The binder covers a surface of a DUF1876 domain-containing protein from Actinomycetes that is made up of strands and a helix. Hydrophobic valine and leucine side chains lie there among several arginines and other polar residues. The starting design, a 63-residue minibinder, meets this surface with its first and third helices.

Target sequence: MDGKNWSVDISIDEHDTQTRSTARLHTVESTIVGVGLARRNPVDRNVPSIGDELATARALADLAHQLIDSTVGDIEAVTHARAHLTQ

Starting binder sequence: MPMTDDELWDALQAVWDARVVGGRADDPGLRRRARELIEEFRRYDGWSDDVEDVARLVERALR

Co-folded model of the target and the binder:
Amino acid sequence: MDGKNWSVDISIDEHDTQTRSTARLHTVESTIVGVGLARRNPVDRNVPSIGDELATARALADLAHQLIDSTVGDIEAVTHARAHLTQ
Amino acid sequence: MPMTDDELWDALQAVWDARVVGGRADDPGLRRRARELIEEFRRYDGWSDDVEDVARLVERALR
Repeated sequence: MDGKNWSVDISIDEHDTQTRSTARLHTVESTIVGVGLARRNPVDRNVPSIGDELATARALADLAHQLIDSTVGDIEAVTHARAHLTQ
Repeated sequence: MPMTDDELWDALQAVWDARVVGGRADDPGLRRRARELIEEFRRYDGWSDDVEDVARLVERALR
């Protein structure tokens, strides 16, 4: 089996006014971190999963953007030109 | 009239969502709006920790 395995850890911190979700992508060489925030409304405290889900979705989206940005930066360093990922 | 703490948080989060969830990272108008909000954040003191948190995320995204 020649597959490569990466993992993502998600931590959710529910504070009085704001929920923060942190997604950590563990690769062989590095850890890339995405963060998402959601405001806690008093009217939403009876549905706590809304804040958890929204913050986590934002964290995962942030992680994806950072991963793409990392790839672009690596290609530019090698080629000394603006890199384009496959269209 | 300066923005309130809640207004700045909402505006910063909206820009973040448009960039990250909506896939509009390269929209020049969105980037200009983000810079304007960060300038407001930097111009005054006393913002909540919540505003500081979202502002730092937006600042990172402007790179």

Every structure and binding outcome described here is computed, and none comes from experiment. Each candidate is made from the best design so far, called the template, and is compared with it. Mutations always refer to the binder.

## Candidate 1

W9D/D17E/V54F alters both contact helices. W9 hydrogen-bonds to target Q18 and rests against target R39, D17 forms a salt bridge with target R58, and V54 touches target L37. Per the prediction, these mutations appear to compromise binding severely. No reliable complex emerges. Loss of the tryptophan ring or crowding by phenylalanine could be responsible, but the effects cannot be separated.

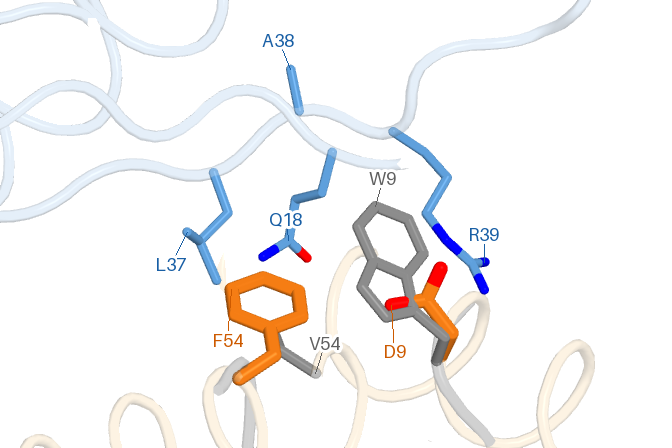
W9D and V54F overlaid on the template pose near target Q18, L37, A38 and R39, with old side chains gray, new ones orange and target residues blue. In every panel, a dashed line is a polar contact in that particular model; the text follows the consensus of the predictions, so the two can differ.

## Candidate 2

D17E/D50Y/R60K changes three charged residues. D17 pairs with target R58 and R60 with target D62, while D50 in helix 3 hydrogen-bonds to target T17, touches target Q18 and pairs with target R39. Predicted affinity is flagged as sharply down. The binder cannot be placed with confidence. D50Y is a plausible cause, since it alone removes a charge, and it also adds a bulky ring.

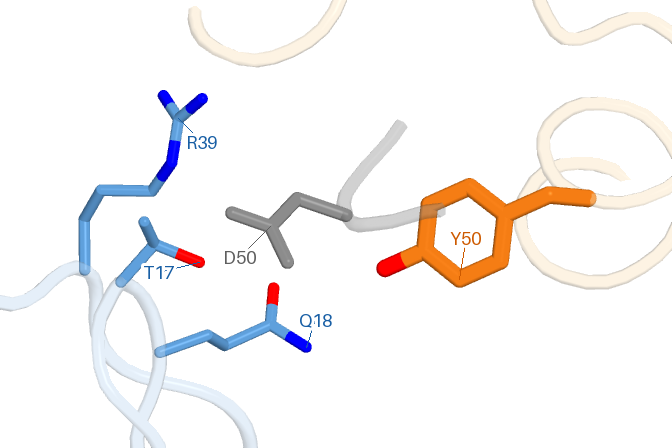
D50Y overlaid on the template pose, with target T17, Q18 and R39.

## Candidate 3

Q13I/V20I introduces two isoleucines into helix 1, where Q13 lies against target R58 and V20 against target A61 and D62. On this prediction, the pair would make binding stronger, and it becomes the template. I13 keeps its contact, while I20 retains both partners and also reaches target H65. Its extra carbon may improve the fit against the target helix, although neither mutation is tested alone.

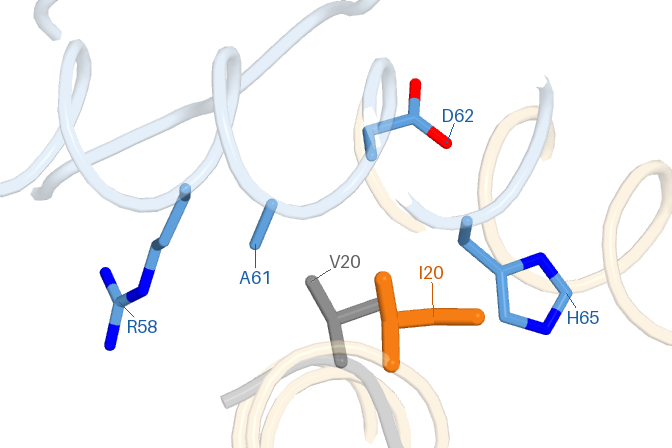
V20I with target R58, A61, D62 and H65.

## Candidate 4

M1S/D53E replaces the terminal M1, which has no stable target contact, and D53 in helix 3, which hydrogen-bonds to target Q18 and forms a salt bridge with target R20. As modeled, the pair appears to impair binding greatly. No dependable binding mode is found, so there are no contacts to explain the loss.

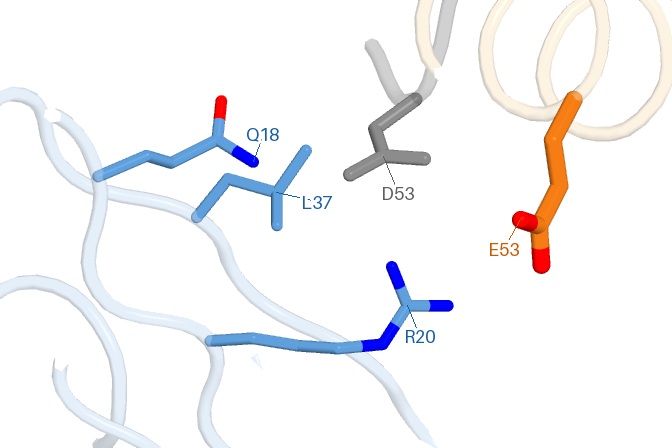
D53E overlaid on the template pose, with target Q18, R20 and L37.

## Candidate 5

W16E/D50L replaces W16, which covers target R58 and D62 from helix 1, and D50, the partner of target T17, Q18 and R39. Per the calculation, these mutations appear to compromise binding severely. The binder's placement is uncertain. E16 would put negative charge near target D62, and L50 can form neither a side-chain hydrogen bond nor a salt bridge, so either may contribute.

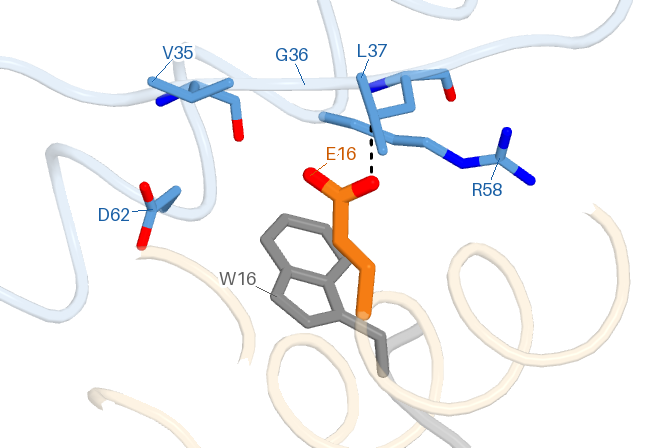
W16E with target V35, G36, L37, R58 and D62.

## Candidate 6

I13Q/E52R restores glutamine where I13 touches target R58 and reverses the charge of E52, a helix 3 residue with no persistent target contact. Predicted affinity is up, and both mutations enter the template. Q13 still touches target R58, and R52 finds no stable partner, so the contacts leave the gain unexplained. Isoleucine at position 13 seems dispensable.

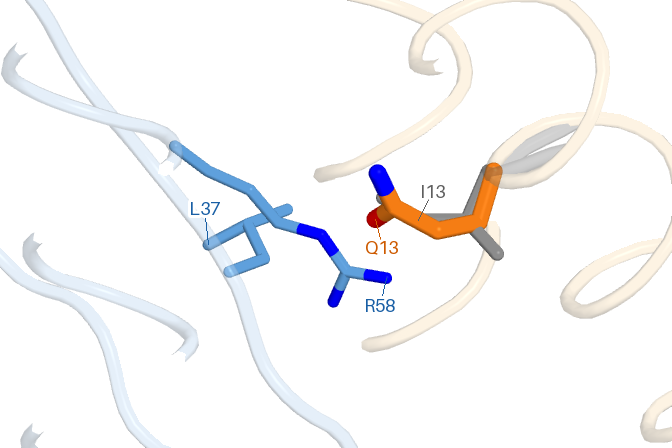
I13Q with target L37 and R58.

## Candidate 7

M1S/I20V/D53E changes the noncontacting M1, shortens I20 against target A61, D62 and H65, and lengthens D53 beside target Q18 and R20. On this prediction, the combination would make binding much weaker. Yet V20 keeps all three partners, E53 keeps both polar interactions and adds target L37, and S1 remains unengaged. These contacts do not account for the drop.

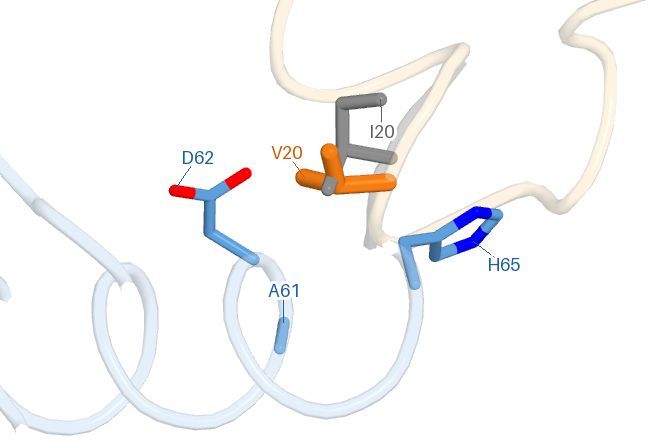
I20V with target A61, D62 and H65.

## Candidate 8

R19M/I20V/D53E again alters I20, against target A61, D62 and H65, and D53, beside target Q18 and R20. It also replaces R19 in helix 1, which has no stable target contact. In the model, this set appears to leave binding essentially unaffected, and the template stands. V20 loses target A61, E53 adds packing against target R20 and L37, and M19 stays off the target. Gains and losses may be canceling.

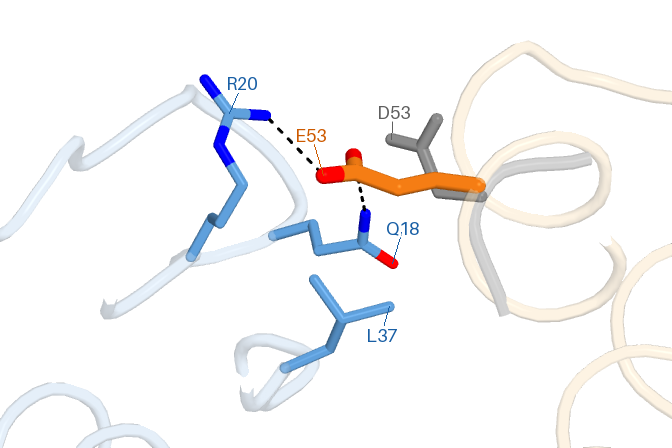
D53E with target Q18, R20 and L37.

## Candidate 9

I20V/D53E makes the same two interface mutations, facing the target helix and target Q18 and R20 respectively, with M1 and R19 left in place. Per the prediction, the pair appears to compromise binding severely. V20 touches target A61 and D62 but not H65, and E53 behaves as in candidate 8. Because those two candidates differ only by R19M, that mutation seems helpful in this background, presumably by an indirect route.

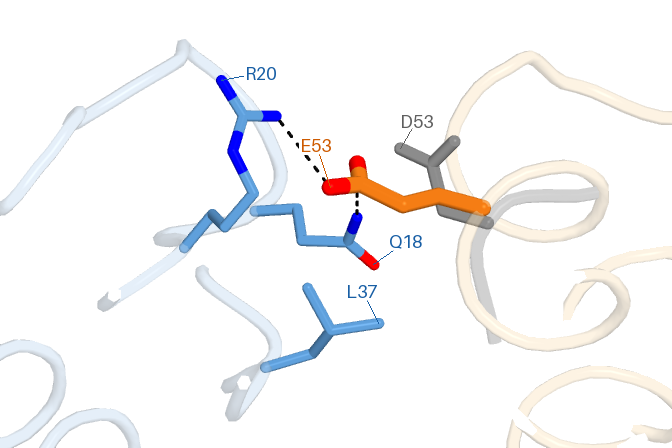
D53E beside target Q18, R20 and L37.

## Candidate 10

M1S/R19M/D53E retains I20, changes the noncontacting M1 and R19, and extends D53, the partner of target Q18 and R20. Computed affinity is up, and this candidate becomes the template.

E53 preserves the hydrogen bond and salt bridge while its longer chain lies against target R20 and L37. Elsewhere, binder R60 gains a hydrogen bond to the backbone of target V33 and a contact with target Q66, and binder W9 loses target A38. Neither S1 nor M19 engages the target. D53E fares poorly in all three candidates that introduce it without R19M, which suggests that its value depends on the surrounding sequence.

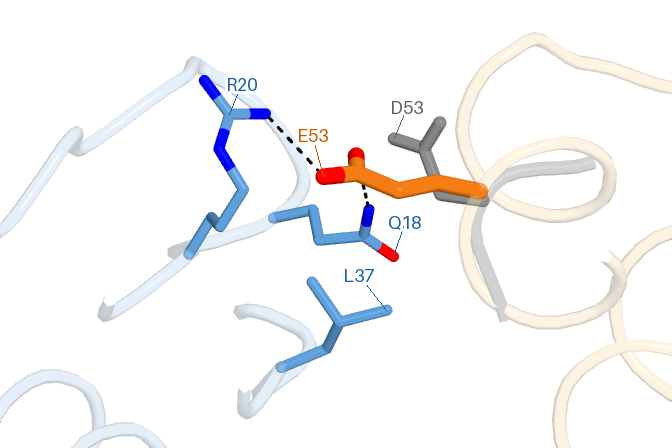
D53E and target residues Q18, R20 and L37.

## Candidate 11

L57W/R60Y puts two aromatic residues into helix 3. L57 rests on target V35 and L37, and R60 engages target V33, D62 and Q66. On this prediction, the pair would make binding weaker. W57 keeps its partners and adds target R82, whereas Y60 shifts to target R82 and L85. Target A61 also passes from binder I20 to V21. The new packing probably fails to repay the lost salt bridge and backbone hydrogen bond.

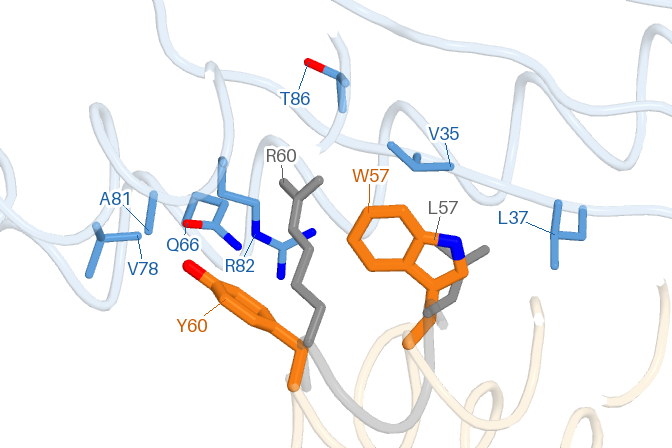
R60Y and L57W with target V35, L37, Q66 and R82 among the residues drawn.

## Candidate 12

W16Y/D50E reduces the ring that covers target R58 and D62 and lengthens the acid that meets target T17, Q18 and R39. As modeled, the pair appears to impair binding greatly. Y16 hydrogen-bonds to target D62 but leaves target R58. E50 keeps target T17 and Q18, yet both it and binder D5 lose their salt bridges to target R39, and binder R60 releases target V33. Negative charge at position 50 may be insufficient without the reach particular to aspartate.

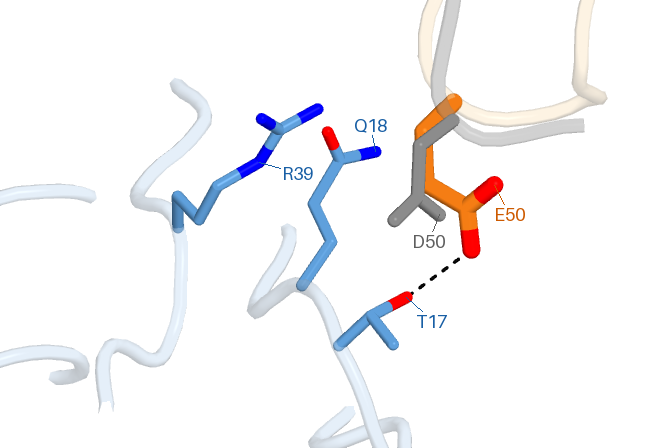
D50E with target T17, Q18 and R39.

## Candidate 13

I20L/S48N/D50E alters I20, against target A61, D62 and H65, the loop residue S48, which grazes target R39, and D50, which pairs with that arginine. Per the calculation, the set appears to compromise binding severely. L20 retains only target H65, and N48 has no stable partner. Binder positions 5 and 50 again lose their salt bridges to target R39, which points toward D50E without isolating it.

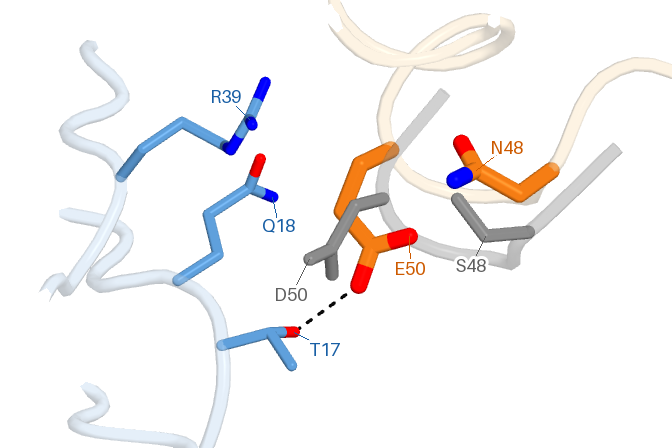
D50E and S48N with target T17, Q18 and R39.

## Candidate 14

D6R/E53F removes two acids: D6 in helix 1 pairs with target R39, and E53 engages target Q18, R20 and L37. Predicted affinity is flagged as down. R6 sets a positive charge beside target R39, while F53 lies on target R20, V35 and L37 without the former polar bonds. Binder D5 loses its salt bridge, and binder D50 replaces W9 in hydrogen bonding to target Q18. Repulsion and lost charge pairing probably outweigh the added hydrophobic contact.

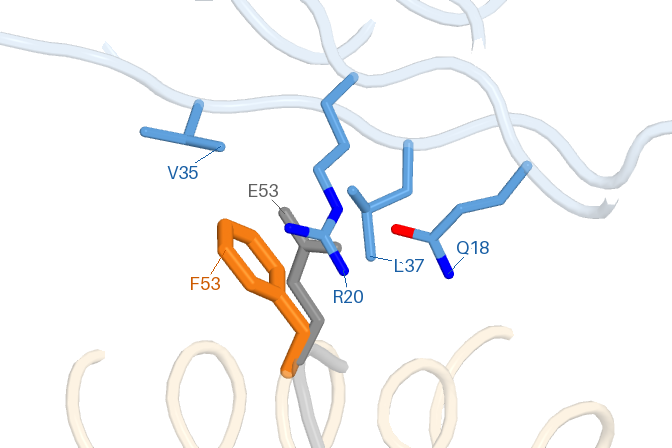
E53F with target Q18, R20, V35 and L37.

## Candidate 15

Q13R/D50S changes Q13, which touches target R58, and D50, which meets target T17, Q18 and R39. On this prediction, the pair would make binding much weaker. No trustworthy complex is obtained. R13 could repel target R58, and serine cannot supply a countercharge for target R39.

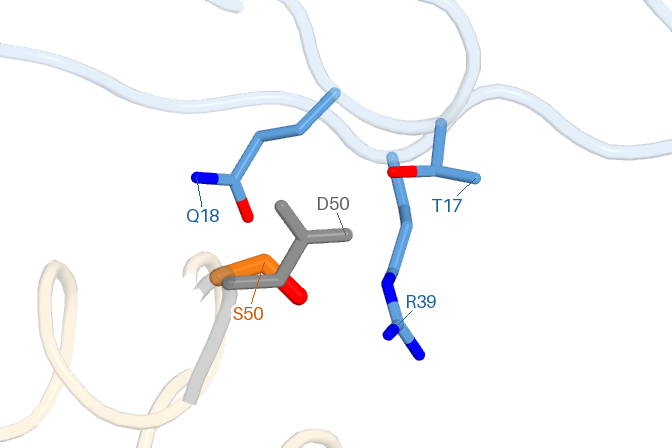
D50S overlaid on the template pose, with target T17, Q18 and R39.

## Candidate 16

I20H/R60H substitutes histidine for I20, against target A61, D62 and H65, and for R60, which engages target V33, D62 and Q66. In the model, the pair appears to impair binding. H20 touches only target H65, and H60 has no lasting contact. Histidine probably matches neither the compact hydrophobic shape of isoleucine nor the length and charge of arginine.

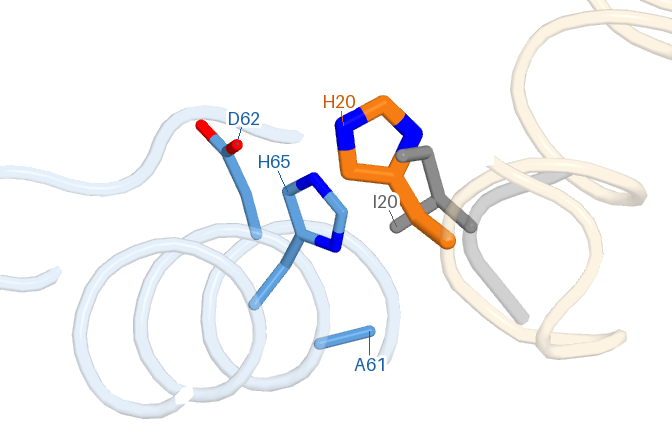
I20H with target A61, D62 and H65.

## Candidate 17

I20L/A25I/E53W changes I20 on the target helix, the loop residue A25, which brushes target H65, and E53, the partner of target Q18, R20 and L37. Per the prediction, the set appears to compromise binding. L20 and I25 both contact target H65, but L20 loses target A61 and D62. W53 lies on target R20 and L37 without polar bonds, and binder R60 releases target V33. Added bulk seems a poor substitute for these interactions.

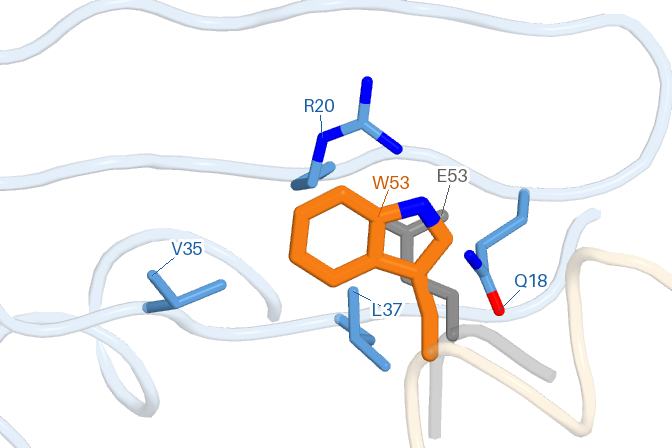
E53W with target Q18, R20, V35 and L37.

## Candidate 18

E53K/R60S alters two salt-bridging residues of helix 3: E53 pairs with target R20, and R60 with target D62. Computed affinity is sharply down. K53 only skims target H15, Q18 and L37, and S60 has no stable partner. Loss of both salt bridges is the likely cause, perhaps compounded by repulsion between K53 and target R20.

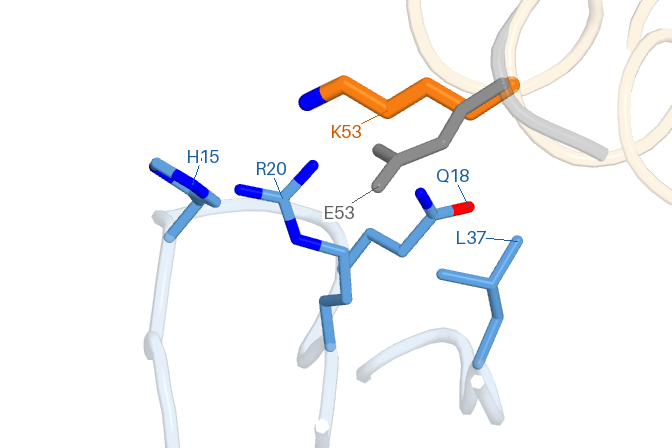
E53K with target H15, Q18, R20 and L37.

## Candidate 19

A25L/D50Q/R60L enlarges A25 at the edge of target H65 and neutralizes D50 and R60, the partners of target R39 and D62. On this prediction, the set would make binding much weaker. L25 settles against target H65 and Q50 keeps target T17 and Q18, but L60 disengages, and binder positions 5 and 50 no longer pair with target R39. A firmer loop contact probably cannot offset three lost salt bridges.

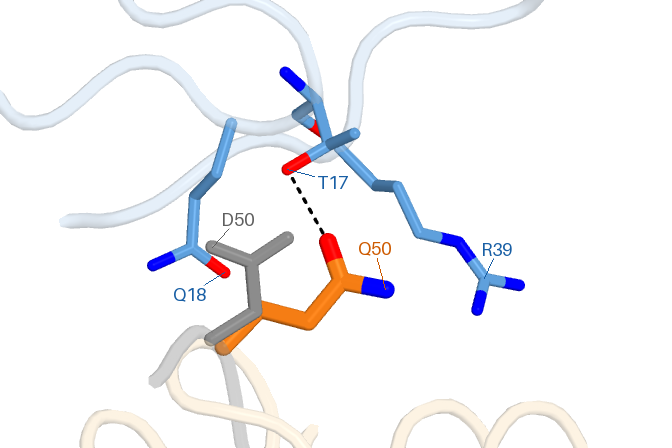
D50Q with target T17, Q18 and R39.

## Final design and target preferences

The best design is candidate 10, which carries M1S/R19M/V20I/E52R/D53E relative to the start. It is predicted to bind far better than the starting design, and its interface is modeled with confidence.

Final binder sequence: SPMTDDELWDALQAVWDAMIVGGRADDPGLRRRARELIEEFRRYDGWSDDVREVARLVERALR

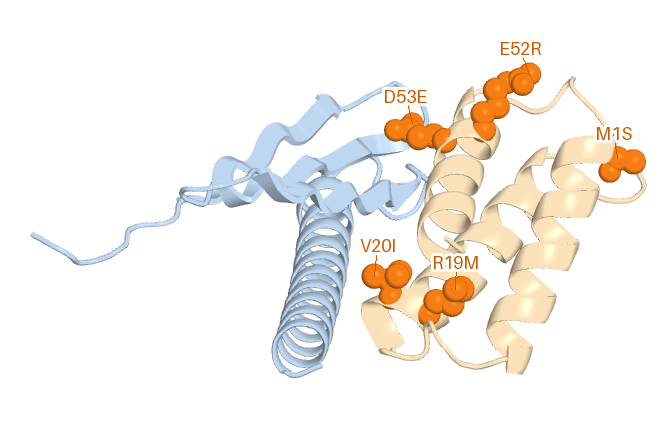
The final complex, with the target pale blue, the binder pale orange and side chains that differ from the start as orange spheres.

The predictions favor acids opposite the target's arginines: binder D5, D6 and D50 around target R39, D17 at target R58, and E53 at target R20. Every candidate that replaces D50, even with glutamate, fares far worse, although each carries other mutations too. At position 53, glutamate is favored only in designs that also contain M19, which itself makes no stable target contact. Binder R60 supplies a long, positive side chain that reaches target D62, Q66 and the backbone of V33.

For packing, the predictions favor binder W9 against target Q18 and R39, W16 over target R58 and D62, and an uncharged Q13 beside target R58. Aliphatic V54 and L57 cover the patch formed by target V35 and L37, and the β-branched I20 spans target A61, D62 and H65, whereas leucine and histidine reach only the last. With the caveat that mutations are tested in groups, the predictions argue against positive charge facing the target's arginines, against changing the length or charge of D50, and against trading salt bridges for aromatic or aliphatic bulk.